The target is a CdiI immunity protein domain-containing protein from Comamonadaceae.

Target sequence: MQLHYLDFDYSEDDAGNGVFDAMAAAWPEQLAALHAEVATVLGWAHAQFGEPGPIDEEADWDVDLGSLVETSERQTLAFDPVAQRLTAVPGAPGQPRHTVSVSISGRPAFCAALRERFGLDGP

Starting binder sequence: SEEEKRRKKNKLRERAILRHFPRLFKKVEELSPEERRREIEGIRARINDYFFVLIKLNGGFAELKGEILRLFDAGKPDEALEYLKRRVKELQ

All structures and effects described here are computed rather than measured, with each outcome resting on a structure prediction model's score for the interface.

## Arg19 to Lys

Arg19, in the binder's first helix, rests against target Asp9 and hydrogen bonds to the backbone of target Tyr10. Changing it to Lys leaves predicted binding about the same. Lys makes both contacts too, which suggests that its amine can stand in for the guanidinium group. The starting design remains the parent sequence, the best so far and the basis for the next variant.

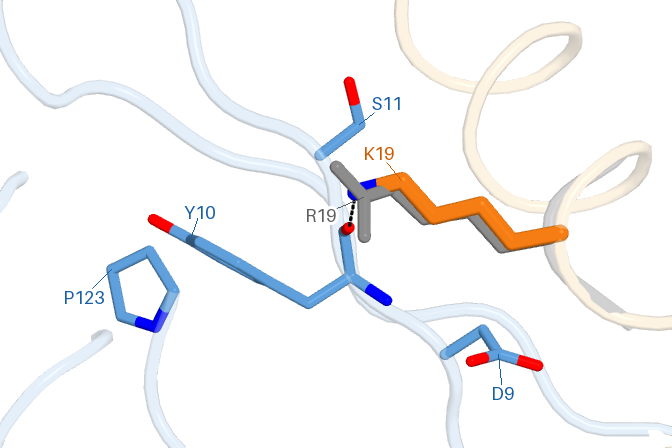
Binder Arg19 to Lys, with the old side chain in gray, the new one in orange, and target residues including Asp9, Tyr10 and Ser11 in blue. Here and below, any dashes link polar atoms that lie close in one sampled model; a bond that most other predictions lack is treated as absent in the text.

## Arg23 to Asn

One turn along the helix, binder Arg23 forms salt bridges with target Asp7 and Asp9 and a hydrogen bond to the target's Phe8 backbone. The Asn variant is a far poorer predicted binder, and the model cannot place it reliably on the target. Short and neutral, Asn probably can neither reach the two carboxylates nor offset their charge.

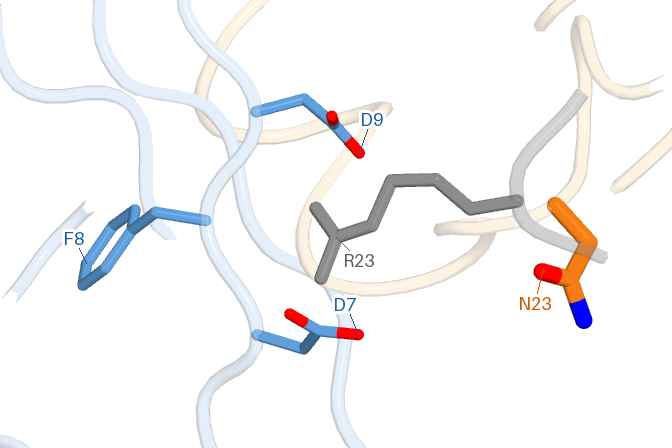
Binder Arg23 to Asn, laid onto the parent's pose, beside target Asp7, Phe8 and Asp9.

## Leu12 to Tyr

Binder Leu12 nestles against target Glu12, Asp13 and Val19. Substituting Tyr is predicted to weaken binding greatly. No dependable binding mode emerges, so there are no new contacts to interpret, but a large ring with a polar tip may fit poorly where a compact aliphatic side chain sits.

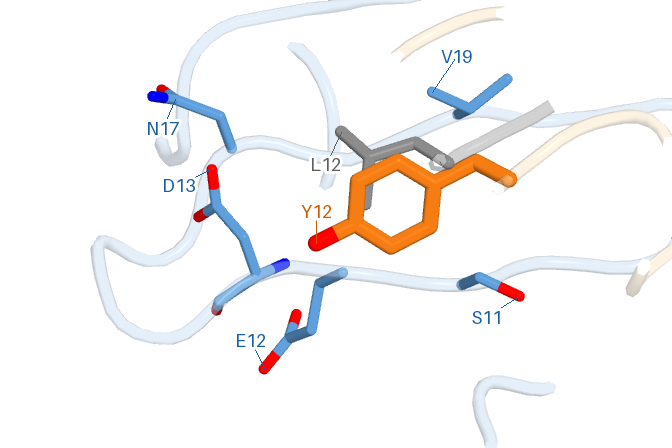
Binder Leu12 to Tyr near target Glu12, Asp13 and Val19.

## Ala16 to Ile

The methyl group of binder Ala16 lies against target Tyr10. With Ile here, the variant is inferior by the score, and its position on the target is uncertain. The helix likely passes too close to the target strand to accommodate a bulkier, branched residue.

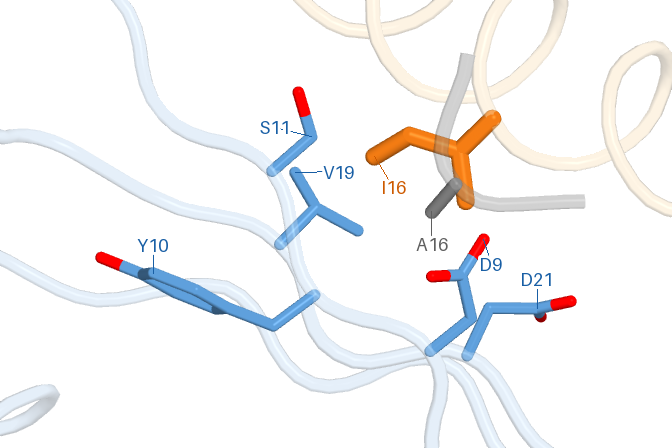
Binder Ala16 to Ile near target Tyr10, Val19 and Asp21.

## Lys5 to Ser

Near the binder's N terminus, Lys5 leans on target Asp56 and forms salt bridges with it and with target Glu57. Replacing it with Ser is predicted to strengthen binding. Ser5 gives up both bridges for a hydrogen bond to Asp56. Exposed salt bridges often contribute little, and a short side chain may cost less to hold in place. Ser5 joins the parent sequence.

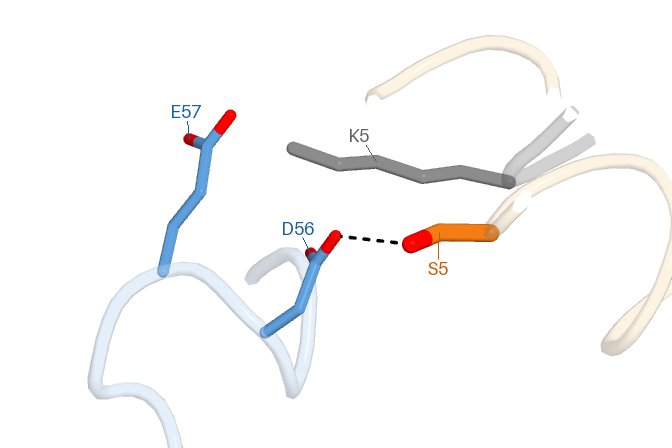
Binder Lys5 to Ser beside target Asp56 and Glu57.

## Arg23 to Lys

In the new parent sequence, binder Arg23 still pairs with target Asp7 and Asp9. The Lys variant is a better predicted binder and is carried forward. It retains both salt bridges and the close contact with Asp9. Set beside the Asn result, this points to a need for positive charge on a long side chain, although the contacts do not explain why Lys outdoes Arg.

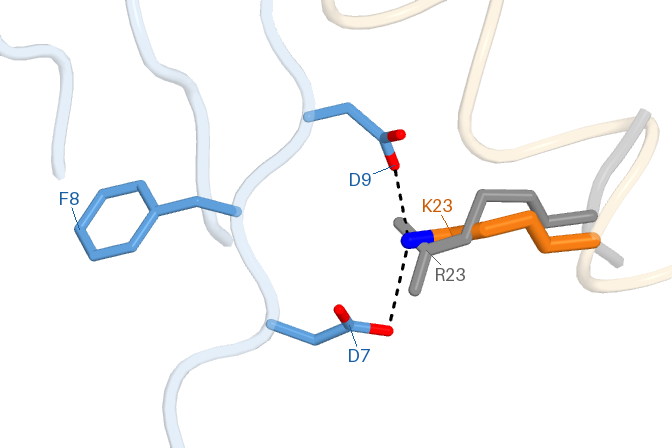
Binder Arg23 to Lys beside target Asp7, Phe8 and Asp9.

## Arg15 to Asn

Binder Arg15 hydrogen bonds to target Ser11 and to the backbone of target Glu12. A change to Asn is expected to hurt and is not kept. Asn15 only grazes Ser11, presumably because it is too short to make the same bonds. Elsewhere, target Asp64 switches its salt bridge from binder Lys9 to binder Arg13.

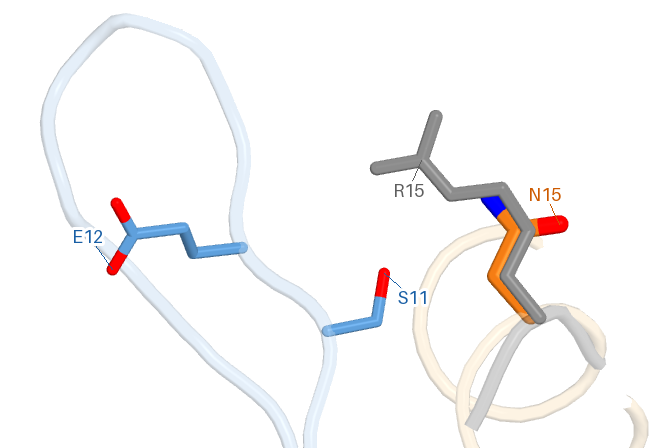
Binder Arg15 to Asn near target Ser11 and Glu12.

## Arg13 to Asn

Binder Arg13 stretches across the target's strands, lying on Val19 and Ser103, pairing with Asp21 and hydrogen bonding to Ser101 and Ser103. Its substitution by Asn is far inferior by the score.

Asn13 keeps the Val19 contact and the bond to Ser103 but loses Asp21 and Ser101. Binder Ile17 also leaves target Met23, and binder His20 loses a hydrogen bond to Asp21. The length and charge of Arg therefore seem to help seat the neighboring stretch of helix as well.

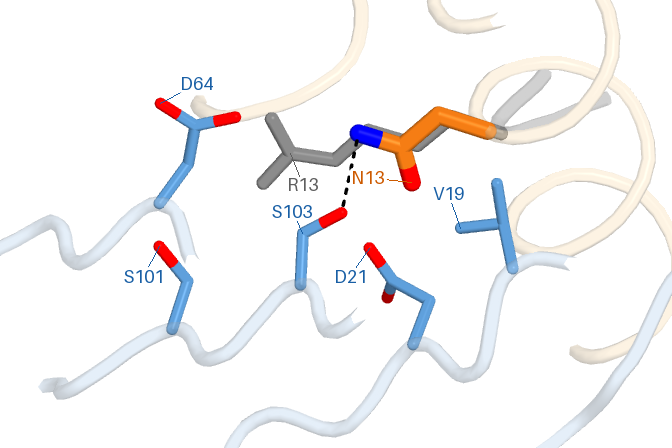
Binder Arg13 to Asn with target Val19, Asp21, Ser101 and Ser103.

## Arg19 to Met

This variant puts Met in place of binder Arg19, which touches target Asp9 and bonds to the target's Tyr10 backbone. Predicted binding weakens sharply. Met still lies against Asp9 but cannot donate the hydrogen bond, and packing is lost between binder Ile17 and target Met23 and between binder Lys23 and Asp9. Since Lys is tolerated here, a positively charged donor appears to matter more than length alone.

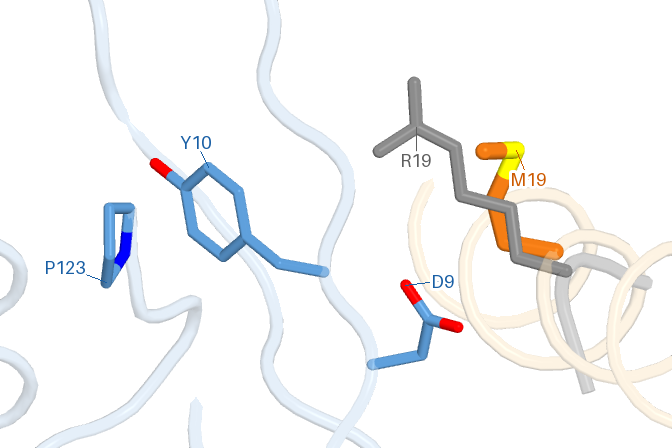
Binder Arg19 to Met near target Asp9 and Tyr10.

## Asp49 to Trp

On the binder's second helix, Asp49 forms a salt bridge with target Arg97 and touches target Thr99, while sitting near the like charge of target Glu70. Trp at this position makes a much poorer predicted binder.

The indole spreads over target Met23, Leu68, Thr99 and Ser101, but the Arg97 bridge is gone. Binder Arg13 also loses its bond to Ser101 and takes over target Asp64 from binder Lys9. The added packing apparently does not repay the disturbance to these polar contacts.

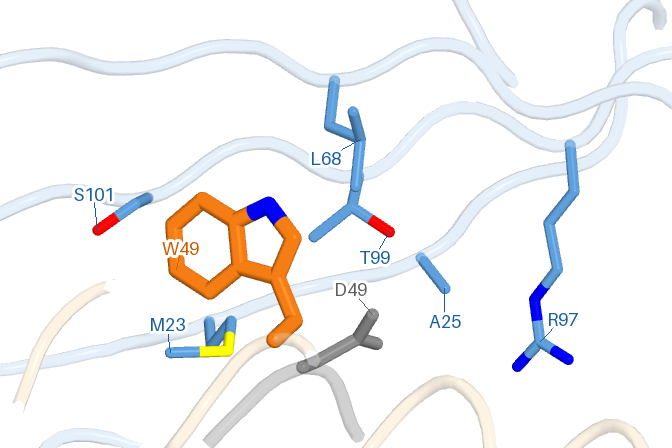
Binder Asp49 to Trp with target Met23, Leu68, Arg97, Thr99 and Ser101.

## Lys9 to Glu

Binder Lys9 bridges to target Asp62 and Asp64. Reversing its charge with Glu is expected to hurt badly. Glu9 touches and hydrogen bonds to target Ser105, but its carboxylate lies near Asp62, and repulsion probably compounds the loss of the salt bridges. Binder Arg13 meanwhile shifts from target Asp21 and Ser101 to Asp64, and binder Ile17 parts from target Met23.

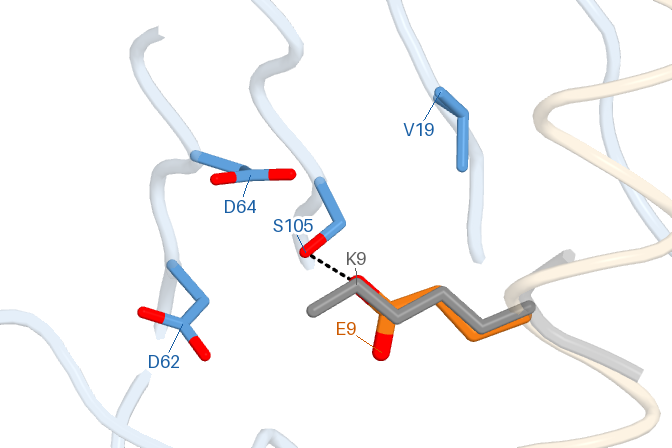
Binder Lys9 to Glu near target Asp62, Asp64 and Ser105.

## Leu12 to Lys

In the current parent sequence, Leu12 contacts target Ser11, Glu12, Asp13 and Val19. The Lys variant is far inferior by the score, with no trustworthy placement on the target. Despite the acidic neighbors, this spot seems to call for the shape and nonpolar surface of Leu more than for a complementary charge.

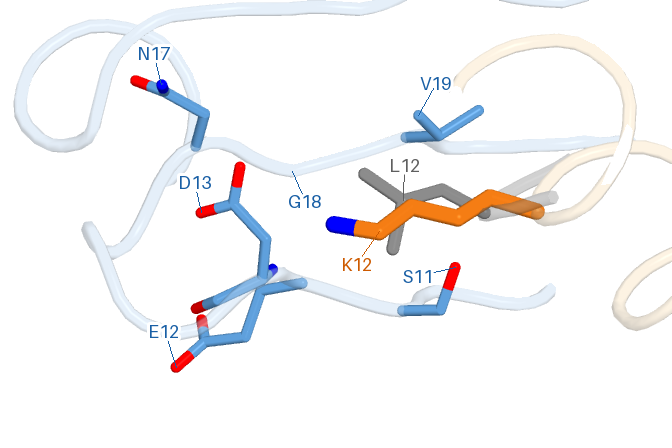
Binder Leu12 to Lys near target Ser11, Glu12, Asp13 and Val19.

## Arg19 to Lys, with Ser5 and Lys23

Lys again replaces binder Arg19, which still meets target Asp9 and the Tyr10 backbone, now in a parent sequence carrying Ser5 and Lys23. This time the variant is superior by the score, and Lys19 is kept. Its contacts match those of Arg and do not account for the gain. A substitution that is neutral in one background can evidently rank differently in another.

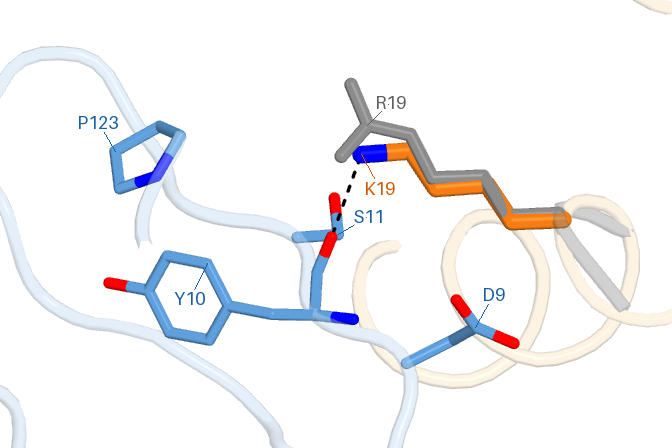
Binder Arg19 to Lys near target Asp9, Tyr10 and Ser11.

## Leu12 to His

Here His takes the place of binder Leu12, which lies against target Glu12, Asp13 and Val19. The substitution is predicted to weaken binding severely, and the model settles on no reliable complex. His is smaller than Tyr, but its flat, polar ring may be a similarly poor match for the surface that Leu covers.

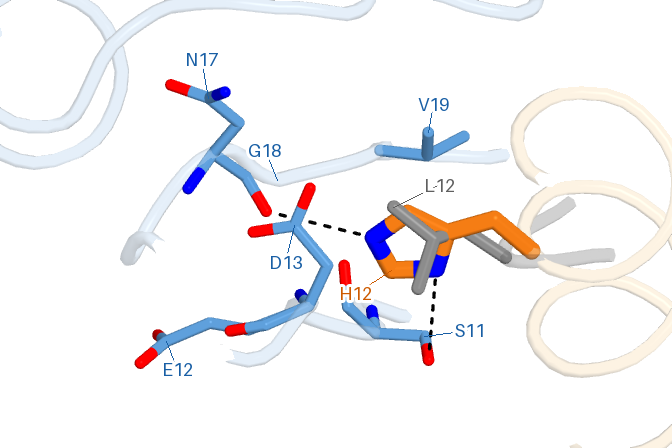
Binder Leu12 to His near target Glu12, Asp13 and Val19.

## Lys23 to Met

Binder Lys23 pairs with target Asp7 and Asp9. Exchanging it for Met gives a far poorer predicted binder whose docking is uncertain. Met has nearly the reach of Lys without the charge, so this result supports the inference that the salt bridges are what counts at this position.

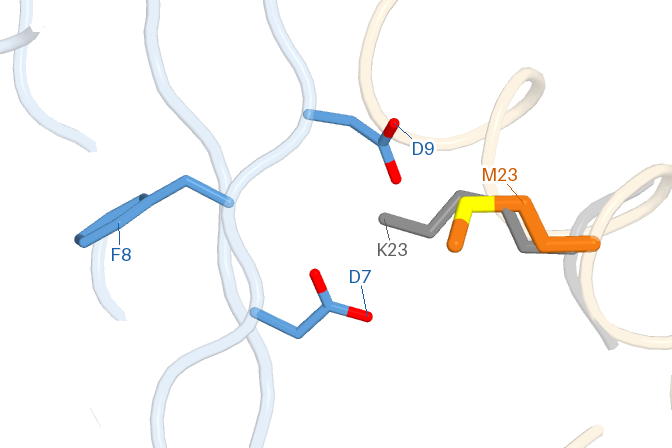
Binder Lys23 to Met beside target Asp7, Phe8 and Asp9.

## Lys9 to Gln

In this parent sequence, Lys9 forms a salt bridge with target Asp62 and rests on target Ser105. By the score, the Gln variant is greatly inferior. Gln9 makes only glancing contact with target Val19, Ile55 and Ser105. A neutral residue brings no charge repulsion, so losing the positive charge seems costly in its own right.

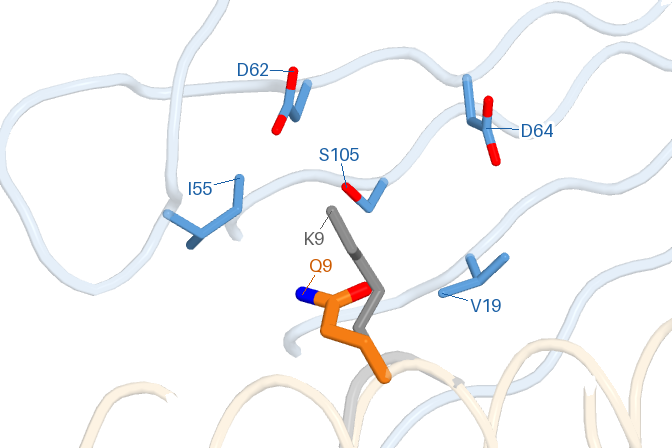
Binder Lys9 to Gln with target Val19, Ile55, Asp62 and Ser105.

## Tyr83 to Glu

Tyr83 sits in the binder's fourth helix and has no consistent contact with the target. Changing it to Glu is expected to help, and Glu83 enters the parent sequence. It has no steady partner on the target either, while binder Phe52 loses its contact with target Leu68. The contacts do not explain the improvement, which may be an indirect effect on the binder's fold or overall charge.

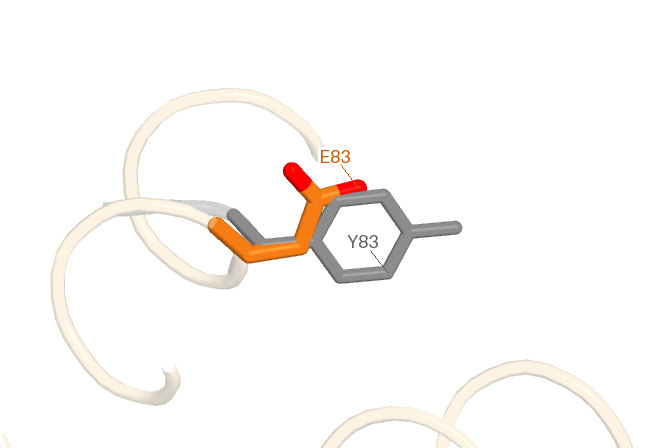
Binder Tyr83 to Glu, with no target residue near enough to be drawn.

## Glu2 to Lys

Binder Glu2 lies near target Glu57 in the starting design but makes no lasting target contact in the current parent sequence. Lys at this position leaves the score essentially unchanged and is not adopted. It does form a salt bridge with Glu57, and binder Ser5 gains packing against target Asp56. An ion pair at the tip of a helix may be too mobile and solvated to add much.

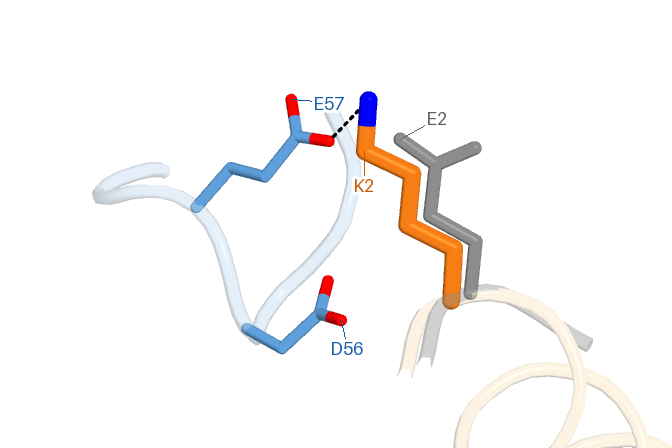
Binder Glu2 to Lys beside target Asp56 and Glu57.

## Leu12 to His, with Glu83

With Glu83 in the parent sequence, His again replaces binder Leu12, which touches target Ser11, Glu12, Asp13 and Val19. The result is a much poorer predicted binder that the model cannot position with confidence. The preference for Leu holds in both backgrounds, suggesting that it reflects local fit.

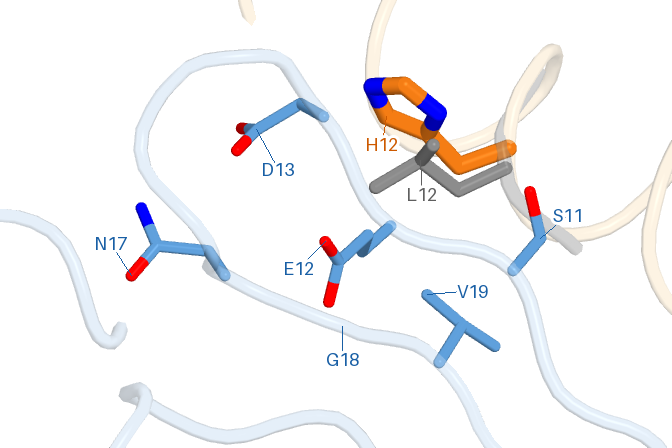
Binder Leu12 to His near target Ser11, Glu12, Asp13 and Val19.

## What the predictions favor

The best design overall combines Lys5 to Ser, Arg19 to Lys, Arg23 to Lys and Tyr83 to Glu. It is a far better predicted binder than the start, and its interface is modelled with confidence.

Final binder sequence: SEEESRRKKNKLRERAILKHFPKLFKKVEELSPEERRREIEGIRARINDYFFVLIKLNGGFAELKGEILRLFDAGKPDEALEELKRRVKELQ

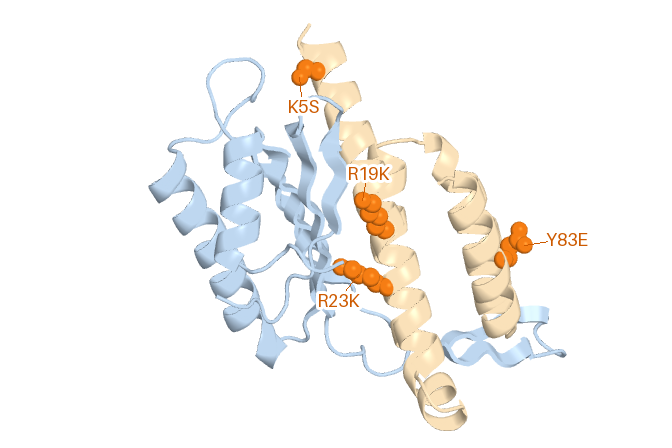
The whole final complex, with the target in pale blue, the binder in pale orange and the side chains that differ from the start as orange spheres.

The predictions favor a helix that presents long, positive side chains to the target's acidic surface. Binder Lys9 meets target Asp62 and Asp64, binder Arg13 meets target Asp21, Ser101 and Ser103, and binder Lys23 meets target Asp7 and Asp9. Binder Arg15, Lys19 and His20 add hydrogen bonds to the target backbone, though His20 is never varied. At positions 19 and 23, Arg is acceptable and Lys is preferred, at 19 only in the later background.

Between these charges, the binder does best with Leu12 against target Val19 and a small Ala16 against target Tyr10. On the second helix, Asp49 pairs with target Arg97, while the unvaried binder residues Tyr50 and Val53 cover target Met23. At the edge, a short, polar Ser5 suits target Asp56, and away from the interface binder Glu83 is favored for reasons that remain unclear.

The substitutions to avoid, by these predictions, are neutral residues at binder positions 9, 13, 15, 19 and 23, an acid at 9, a polar ring or Lys at 12, extra bulk at 16, and a large aromatic in place of the salt bridge at 49.